# Reshaping a minibinder against an AsnC family regulator

The starting design is a 68-residue minibinder that rests its first and third helices against an AsnC family transcriptional regulator from Caldiarchaeum subterraneum.

Target sequence: MVKAYVLVSAKPGTSEDIVRFLKEASAIKGVVAADSVFGRYDAIITLEVEDLRTLSQVLYKVIEKIPNVVRTETCIVMFSGNG

Starting design: DEREKIVDEILDIVDDQMAAGKPSPEILREAIEKLNALKDAETDEEFKEFLKILIEAIKVLLEQAENQ

Co-folded model of the target and the binder:
Amino acid sequence: MVKAYVLVSAKPGTSEDIVRFLKEASAIKGVVAADSVFGRYDAIITLEVEDLRTLSQVLYKVIEKIPNVVRTETCIVMFSGNG
Amino acid sequence: DEREKIVDEILDIVDDQMAAGKPSPEILREAIEKLNALKDAETDEEFKEFLKILIEAIKVLLEQAENQ
């Protein structure tokens, strides 16, 4: 099982696009959360998938839906404090 | 398309290594090298970002393999 976070930075003033992105991303199998956030990033997408090839497929589907891409950063969970 | 097929083949090798339970750091380094070559040759910024993310994922796996 592979867990990852996709940290999305979008252009200011694109709130309709972000809402649509969150809806589309949350429908992708492997996406377990798609959240709008306040802070350095505008959205965080949480992924849980079986293996790296599946992660690759889901990442590609998520990335291609990001509106007006400014930046994406992906963090792969190495260790979890939950065990 | 053909570049996605190349990526899939590389990831299959990495996934097979991880499934075996004792991944070879040498094989993981080779996978990273191949993905870097694709990334450096790629002109599509979205596909470059995709490759960068995959490279970072395999680097995490390499670090784990080297610390066993």
């Amino acid at each position: 099982m592979v867990k990852a976070y996709v940290l999305v930075s979008a252009k200011p003033g694109t709130s309709e696009d972000i809402v649509r992105f969150l809806k589309e991303a949350s429908a992708i199998k492997g996406v377990v959360a798609a959240d709008s956030v306040f802070g350095r990033y505008d959205a965080i997408i949480t992924l849980e998938v079986e293996d790296l090839r599946t992660l690759s497929q889901v990442l590609y589907k998520v990335i291609e839906k990001i509106p007006n891409v400014v930046r994406t950063e992906t963090c792969i969970v190495m260790f979890s404090g939950n065990g | 398309d053909e570049r996605e097929k190349i990526v899939d083949e590389i990831l299959d090798i990495v996934d097979d290594q991880m499934a075996a339970g004792k991944p070879s750091p040498e094989i993981l380094r080779e996978a990273i090298e191949k993905l870097n070559a694709l990334k450096d040759a790629e002109t599509d910024e979205e596909f470059k970002e995709f490759l960068k993310i995959l490279i970072e994922a395999i680097k995490v796996l390499l670090e784990q393999a080297e610390n066993q």

On binder helix 1, D8, L11, D12, V14 and D15 gather around target L52 and R53, with D12 forming a salt bridge to R53. On binder helix 3, F47, F50 and L54 cover target S56 and Y60, while I53 spans target L59 and the strand residue T74. Binder A57 and V60 reach target I76 and M78, respectively.

All structures and outcomes here come from computation, not measurement. Each design makes substitutions in the baseline, the best binder so far, and is compared with it.

## 1. F50Q and A57I

What follows from F50Q and A57I? The design ranks about the same, so the baseline stays. Glutamine replaces the ring lying against target S56 and Y60, and isoleucine adds bulk where alanine meets target I76. The variant cannot be placed reliably, leaving its contacts unknown.

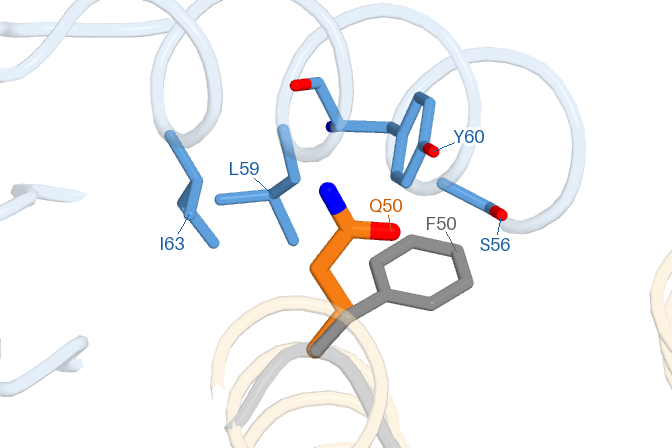
F50Q overlaid on the earlier pose near target S56, L59, Y60 and I63, with the old side chain gray, the new one orange and target residues blue. Here and below, any dashes link polar atoms that lie close in one sampled model; the discussion ignores those that don't recur across predictions.

## 2. D15G and E49K

How does the binder fare with D15G and E49K? It ranks lower. Binder D15 hydrogen-bonds to the backbone of target L52 and R53, whereas E49 only grazes target T72. Glycine has no side chain to make those bonds, a plausible cost, though the new arrangement is uncertain.

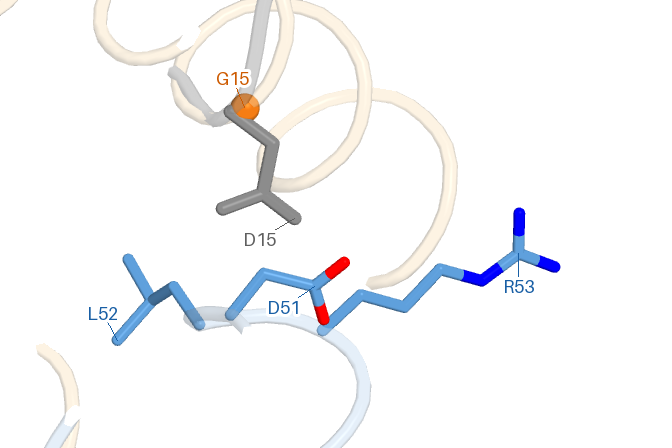
D15G overlaid on the earlier pose beside target D51, L52 and R53.

## 3. L11K and F50N

What do L11K and F50N do? They give a poorer predicted binder, with no dependable model of the complex. Both replace hydrophobic interface residues with polar ones. Binder L11 lies against target L52 and R53, so lysine may also bring a positive charge too near the arginine.

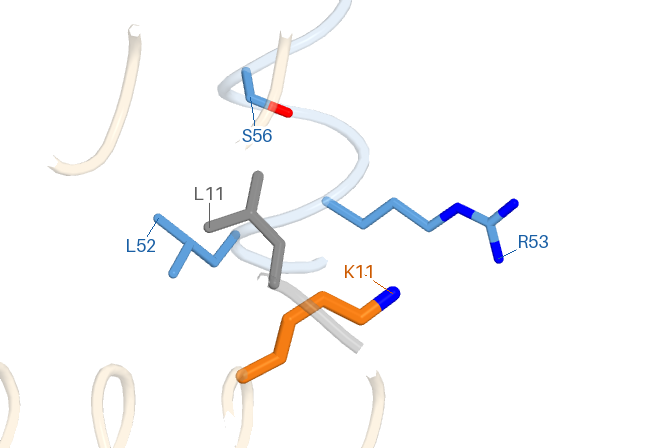
L11K beside target L52, R53 and S56.

## 4. V14T and E49R

Where do V14T and E49R leave the design? Lower than the baseline. Threonine adds a hydroxyl where valine touches the nonpolar target L52, and arginine reverses a charge near target T72. Without a trustworthy pose, neither can be singled out.

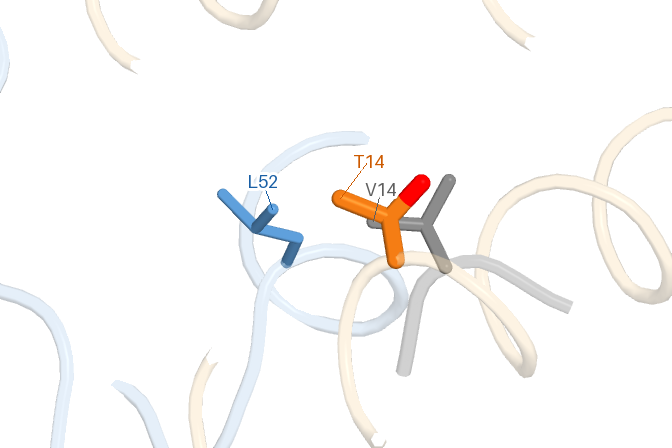
V14T beside target L52.

## 5. I53A and L61I

What happens with I53A and L61I? Predicted binding is poorer. Binder I53 leans on target L59 and T74, while L61 only brushes target L52. Alanine may leave a gap that the present neighbors cannot fill, but the variant's placement is too uncertain to confirm this.

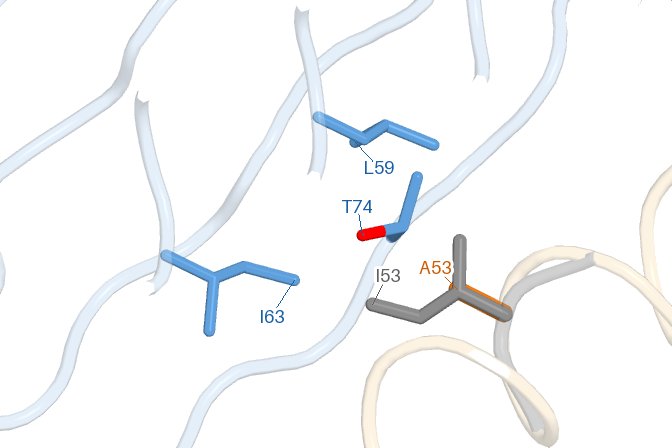
I53A overlaid on the earlier pose near target L59, I63 and T74.

## 6. E49D and Q64E

Do E49D and Q64E move the ranking? Hardly, and the starting design remains the baseline. Binder E49 is marginal to the interface and Q64 has no lasting partner, which may explain the indifference. No reliable pose emerges for the variant.

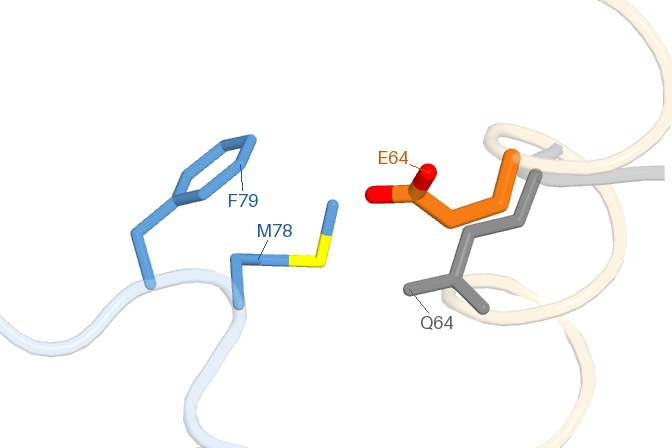
Q64E near target M78 and F79.

## 7. E46F and F50S

What comes of pairing E46F with F50S? This design ranks higher and becomes the baseline. Binder E46 has no steady contact, but F46 settles against target Y60, I63 and E64. Serine gives up F50's hold on target S56 and Y60, only skimming L59, Y60 and I63.

In effect, an aromatic ring moves one helical turn, to where it can cover tyrosine and isoleucine side chains. Serine may make room for it. Elsewhere, binder L54 gains target L55 and E49 gains target I63, while D12 stops packing against target R53.

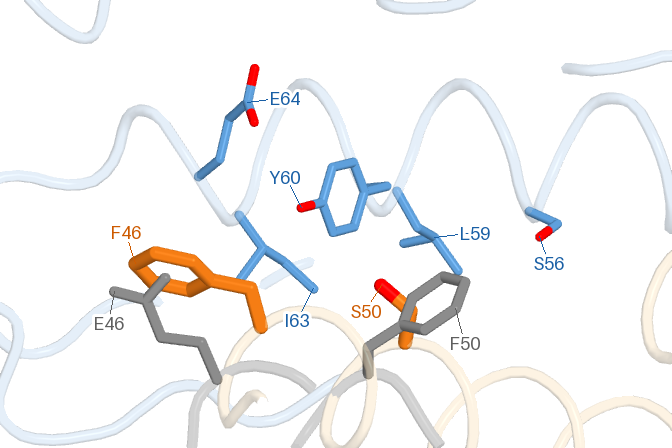
F50S and E46F among target S56, L59, Y60, I63 and E64.

## 8. I53A and L54F

How do I53A and L54F compare with the baseline? They make a far better predicted binder, and both are kept. Binder L54 touches target L55 and S56; F54 retains these and reaches L52, L59 and I76, spanning a hydrophobic patch between helix and strand. Binder A53 still meets target T74.

I53A also appears in the lower-ranked design 5, so context seems to matter: here the larger ring may use the space alanine frees. On binder helix 1, V14 loses target L52, D8 gains a hydrogen bond to target S56, and E4 reaches target Y60, close to the like-charged E64.

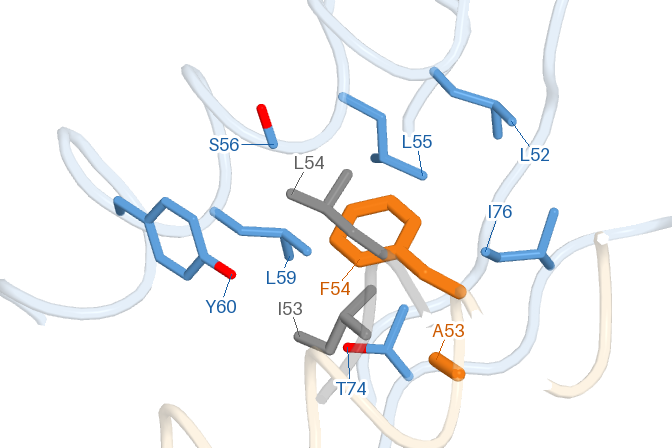
L54F and I53A among target L52, L55, S56, L59, Y60, T74 and I76.

## 9. E4H and E49D

What is the effect of E4H with E49D? The design ranks lower. Histidine keeps the contact with target Y60 and removes the like-charge pairing with E64. Aspartate trades a glancing touch on target T72 for contact with E73 and hydrogen bonds to T74. These apparent gains do not explain the result, though binder F46 losing target L59 and Y60 might.

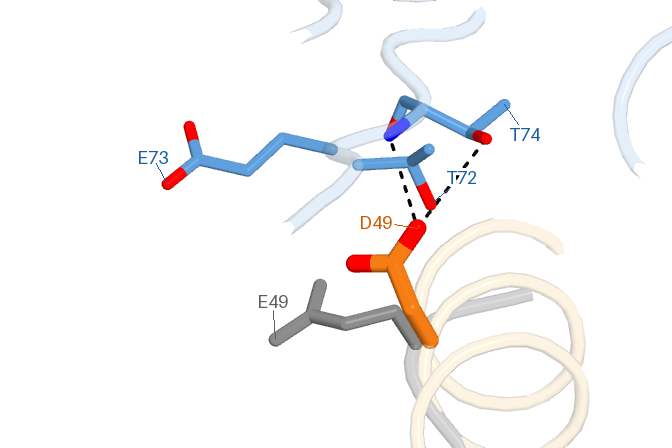
E49D beside target T72, E73 and T74.

## 10. D8R and L11V

How does the design respond to D8R and L11V? It becomes a far poorer predicted binder. Arginine loses D8's hydrogen bond to target S56 and lies against R53 and Q57, probably inviting repulsion from R53. Valine still touches target L52 and R53, but may cover them less fully than the longer leucine.

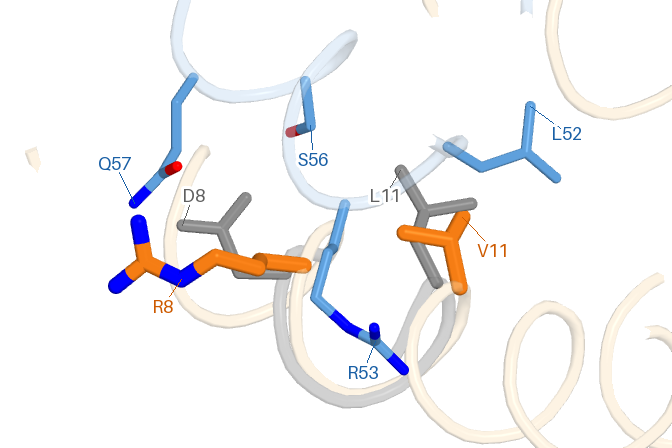
D8R and L11V near target L52, R53, S56 and Q57.

## 11. F47M and E49S

What about F47M and E49S? Together they rank far lower. Binder F47 rests on target Y60, whereas methionine finds no stable partner. Serine gains a hydrogen bond to the backbone of target T72, but this apparently cannot offset the lost aromatic contact. Binder F46 also loses target E64.

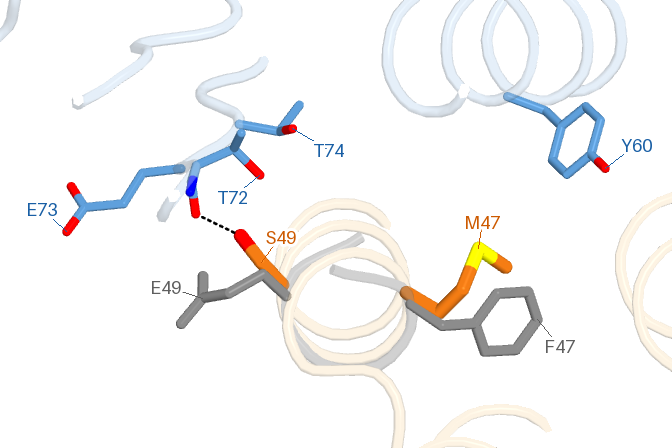
E49S and F47M near target Y60, T72, E73 and T74.

## 12. E4H and D8A

What is the effect of E4H with D8A? The result is a better predicted binder and the new baseline. Histidine stays against target Y60 and hydrogen-bonds to E64, replacing an encounter between acids. Alanine keeps target R53 but gives up the bond to S56, and binder V7 now reaches target Y60.

Relief of charge repulsion is a tempting explanation, yet design 9 also carries E4H and ranks lower. Any benefit from histidine must be weighed with its partner substitution.

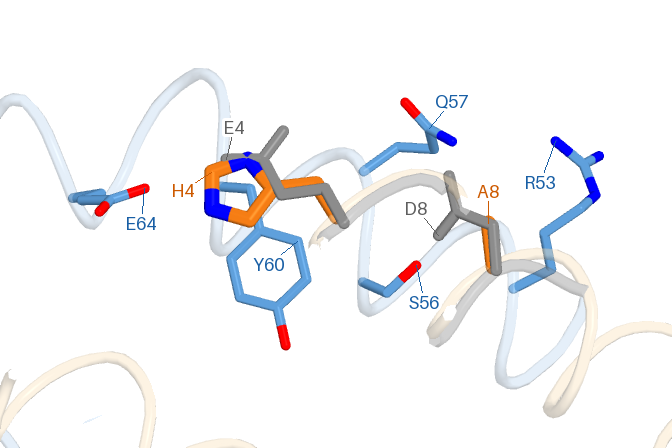
D8A and E4H near target R53, S56, Q57, Y60 and E64.

## 13. F47Y and A53E

Where do F47Y and A53E place the design? Far lower than the baseline. Tyrosine preserves the contact with target Y60, and glutamate keeps target T74 while adding a bond to its backbone. The contacts alone do not explain the fall; burying polar groups in snug positions may be costly.

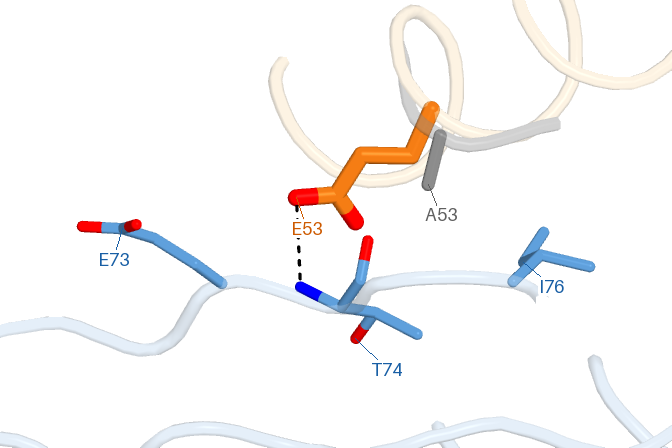
A53E beside target E73, T74 and I76.

## 14. V7L and F46Y

What do V7L and F46Y bring? Much poorer predicted binding. Binder F46 covers target L59, Y60, I63, E64 and T72, but tyrosine abandons them for V69, perhaps because its hydroxyl fits poorly. Leucine keeps target Y60 and adds S56, although its extra bulk could also disturb the fit.

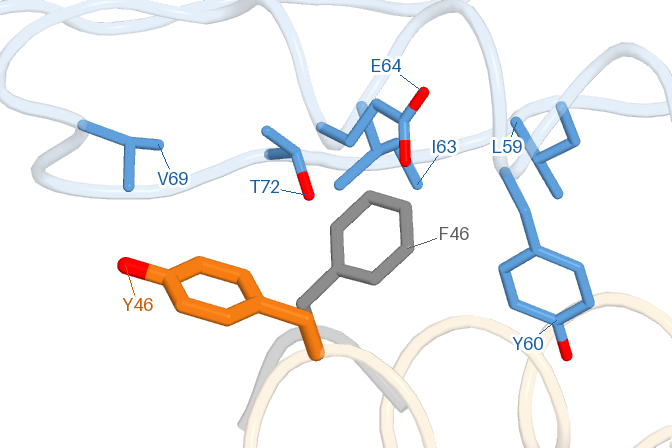
F46Y among target L59, Y60, I63, E64, V69 and T72.

## 15. V7L and F54M

How does V7L fare alongside F54M? The pair ranks far lower. Of the broad target patch under binder F54, methionine retains only S56. Leucine moves from target Y60 to S56, and binder F46 slides from target L59 and Y60 toward V69 and V70. A flexible chain seems a poor replacement for the ring, though V7L may share the blame.

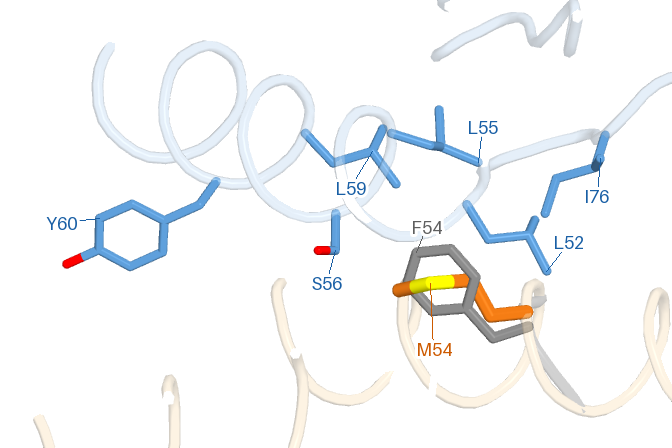
F54M among target L52, L55, S56, L59, Y60 and I76.

## 16. F46I and E49D

Do F46I and E49D change the ranking? It stays about level, and neither is adopted. Isoleucine retains target I63 and T72 and adds V69, while losing L59, Y60 and E64. Binder E49 by now lies along target T72 to T74; aspartate keeps its E73 contact and T74 backbone bond. This suggests that binder position 46 can accept a nonaromatic hydrophobic residue.

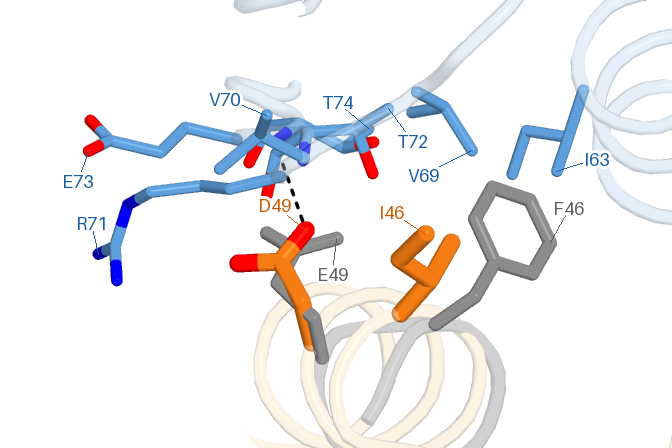
F46I and E49D near target I63 and V69 through T74.

## 17. L11I and D15F

What results from L11I and D15F? A far poorer predicted binder, whose position on the target is unresolved. Phenylalanine cannot reproduce D15's hydrogen bonds to the backbone of target L52 and R53, echoing design 2. Isoleucine changes the branching against those same residues and may add to the cost.

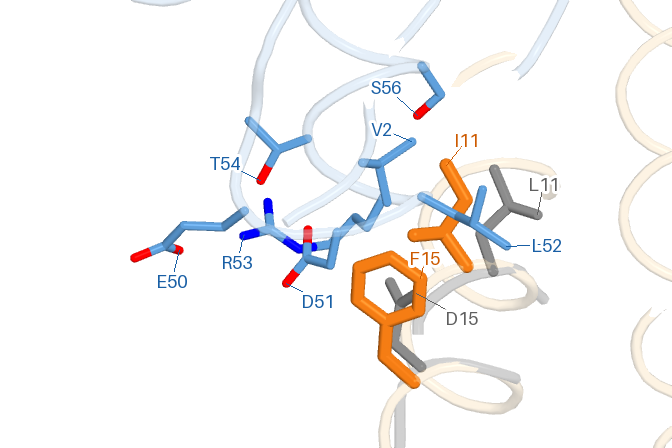
D15F and L11I overlaid on the earlier pose near target D51, L52, R53 and S56.

## 18. L51A and Q64R

How do L51A and Q64R turn out? They rank higher and are carried forward. Binder Q64 has no persistent contact, while the longer arginine hydrogen-bonds to the backbone of target M78. Alanine gives up only L51's faint touch on target Y60. The new bond plausibly secures the end of helix 3, though neither substitution is tested alone.

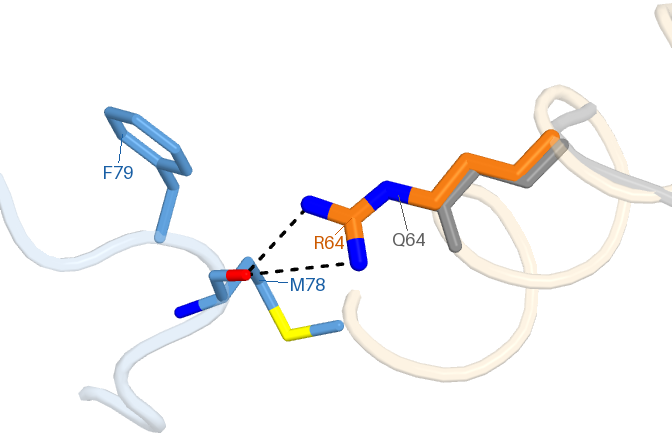
Q64R beside target M78 and F79.

## 19. L11Y and F54L

What happens with L11Y and F54L? The design ranks far lower and yields no convincing pose. Leucine removes the ring spanning target L52, L55, S56, L59 and I76, while tyrosine may crowd the site beside target L52 and R53. Either could account for the drop.

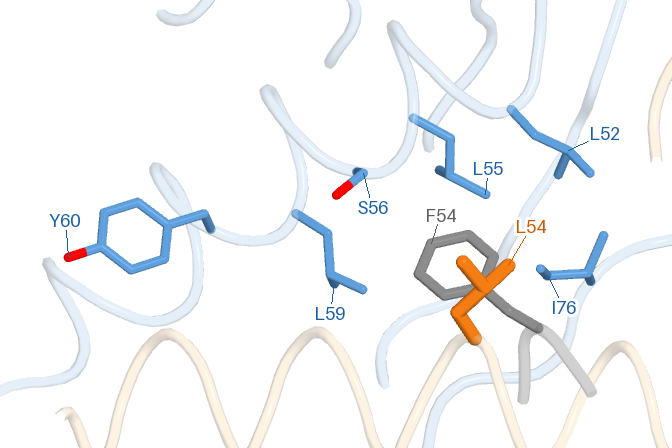
F54L among target L52, L55, S56, L59, Y60 and I76.

## What the predictions favor

Design 18 is the best overall, a far better predicted binder than the start, with a confidently modelled interface. It carries E4H, D8A, E46F, F50S, L51A, I53A, L54F and Q64R.

Final design: DERHKIVAEILDIVDDQMAAGKPSPEILREAIEKLNALKDAETDEFFKESAKAFIEAIKVLLERAENQ

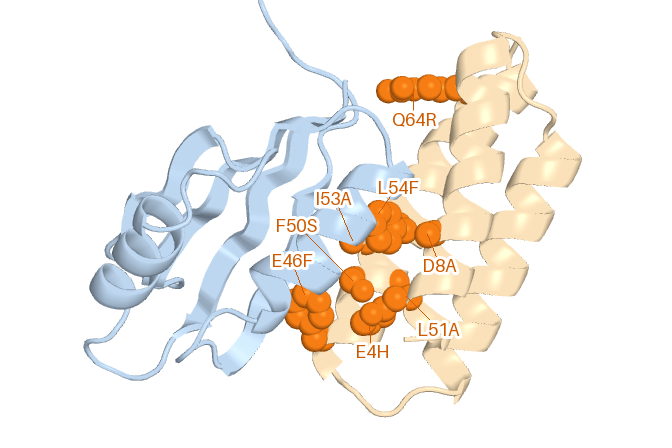
The final complex, with the target pale blue, the binder pale orange and side chains that differ from the start as orange spheres.

Because the substitutions come in pairs, preferences at single positions are inferences. The predictions favor a hydrophobic face on binder helix 3: F54 between target L52, L55, L59 and I76, F47 against target Y60, and phenylalanine or perhaps isoleucine at 46 beside target I63. Small residues at binder positions 50 and 53 accompany these large side chains.

Around that core, the favored binder keeps L11 against target L52 and R53, with H4 and V7 at target Y60 and a small A8. Its polar side chains reach the target backbone: D15 to L52 and R53, E49 to T74, and R64 to M78.

The predictions argue against positive charge near target R53, replacing binder L11 or D15, enlarging V7, losing the rings at 47 or 54, and placing tyrosine at 46 or 47 or glutamate at 53. An added hydrogen bond is not expected to make up for disturbing the hydrophobic core.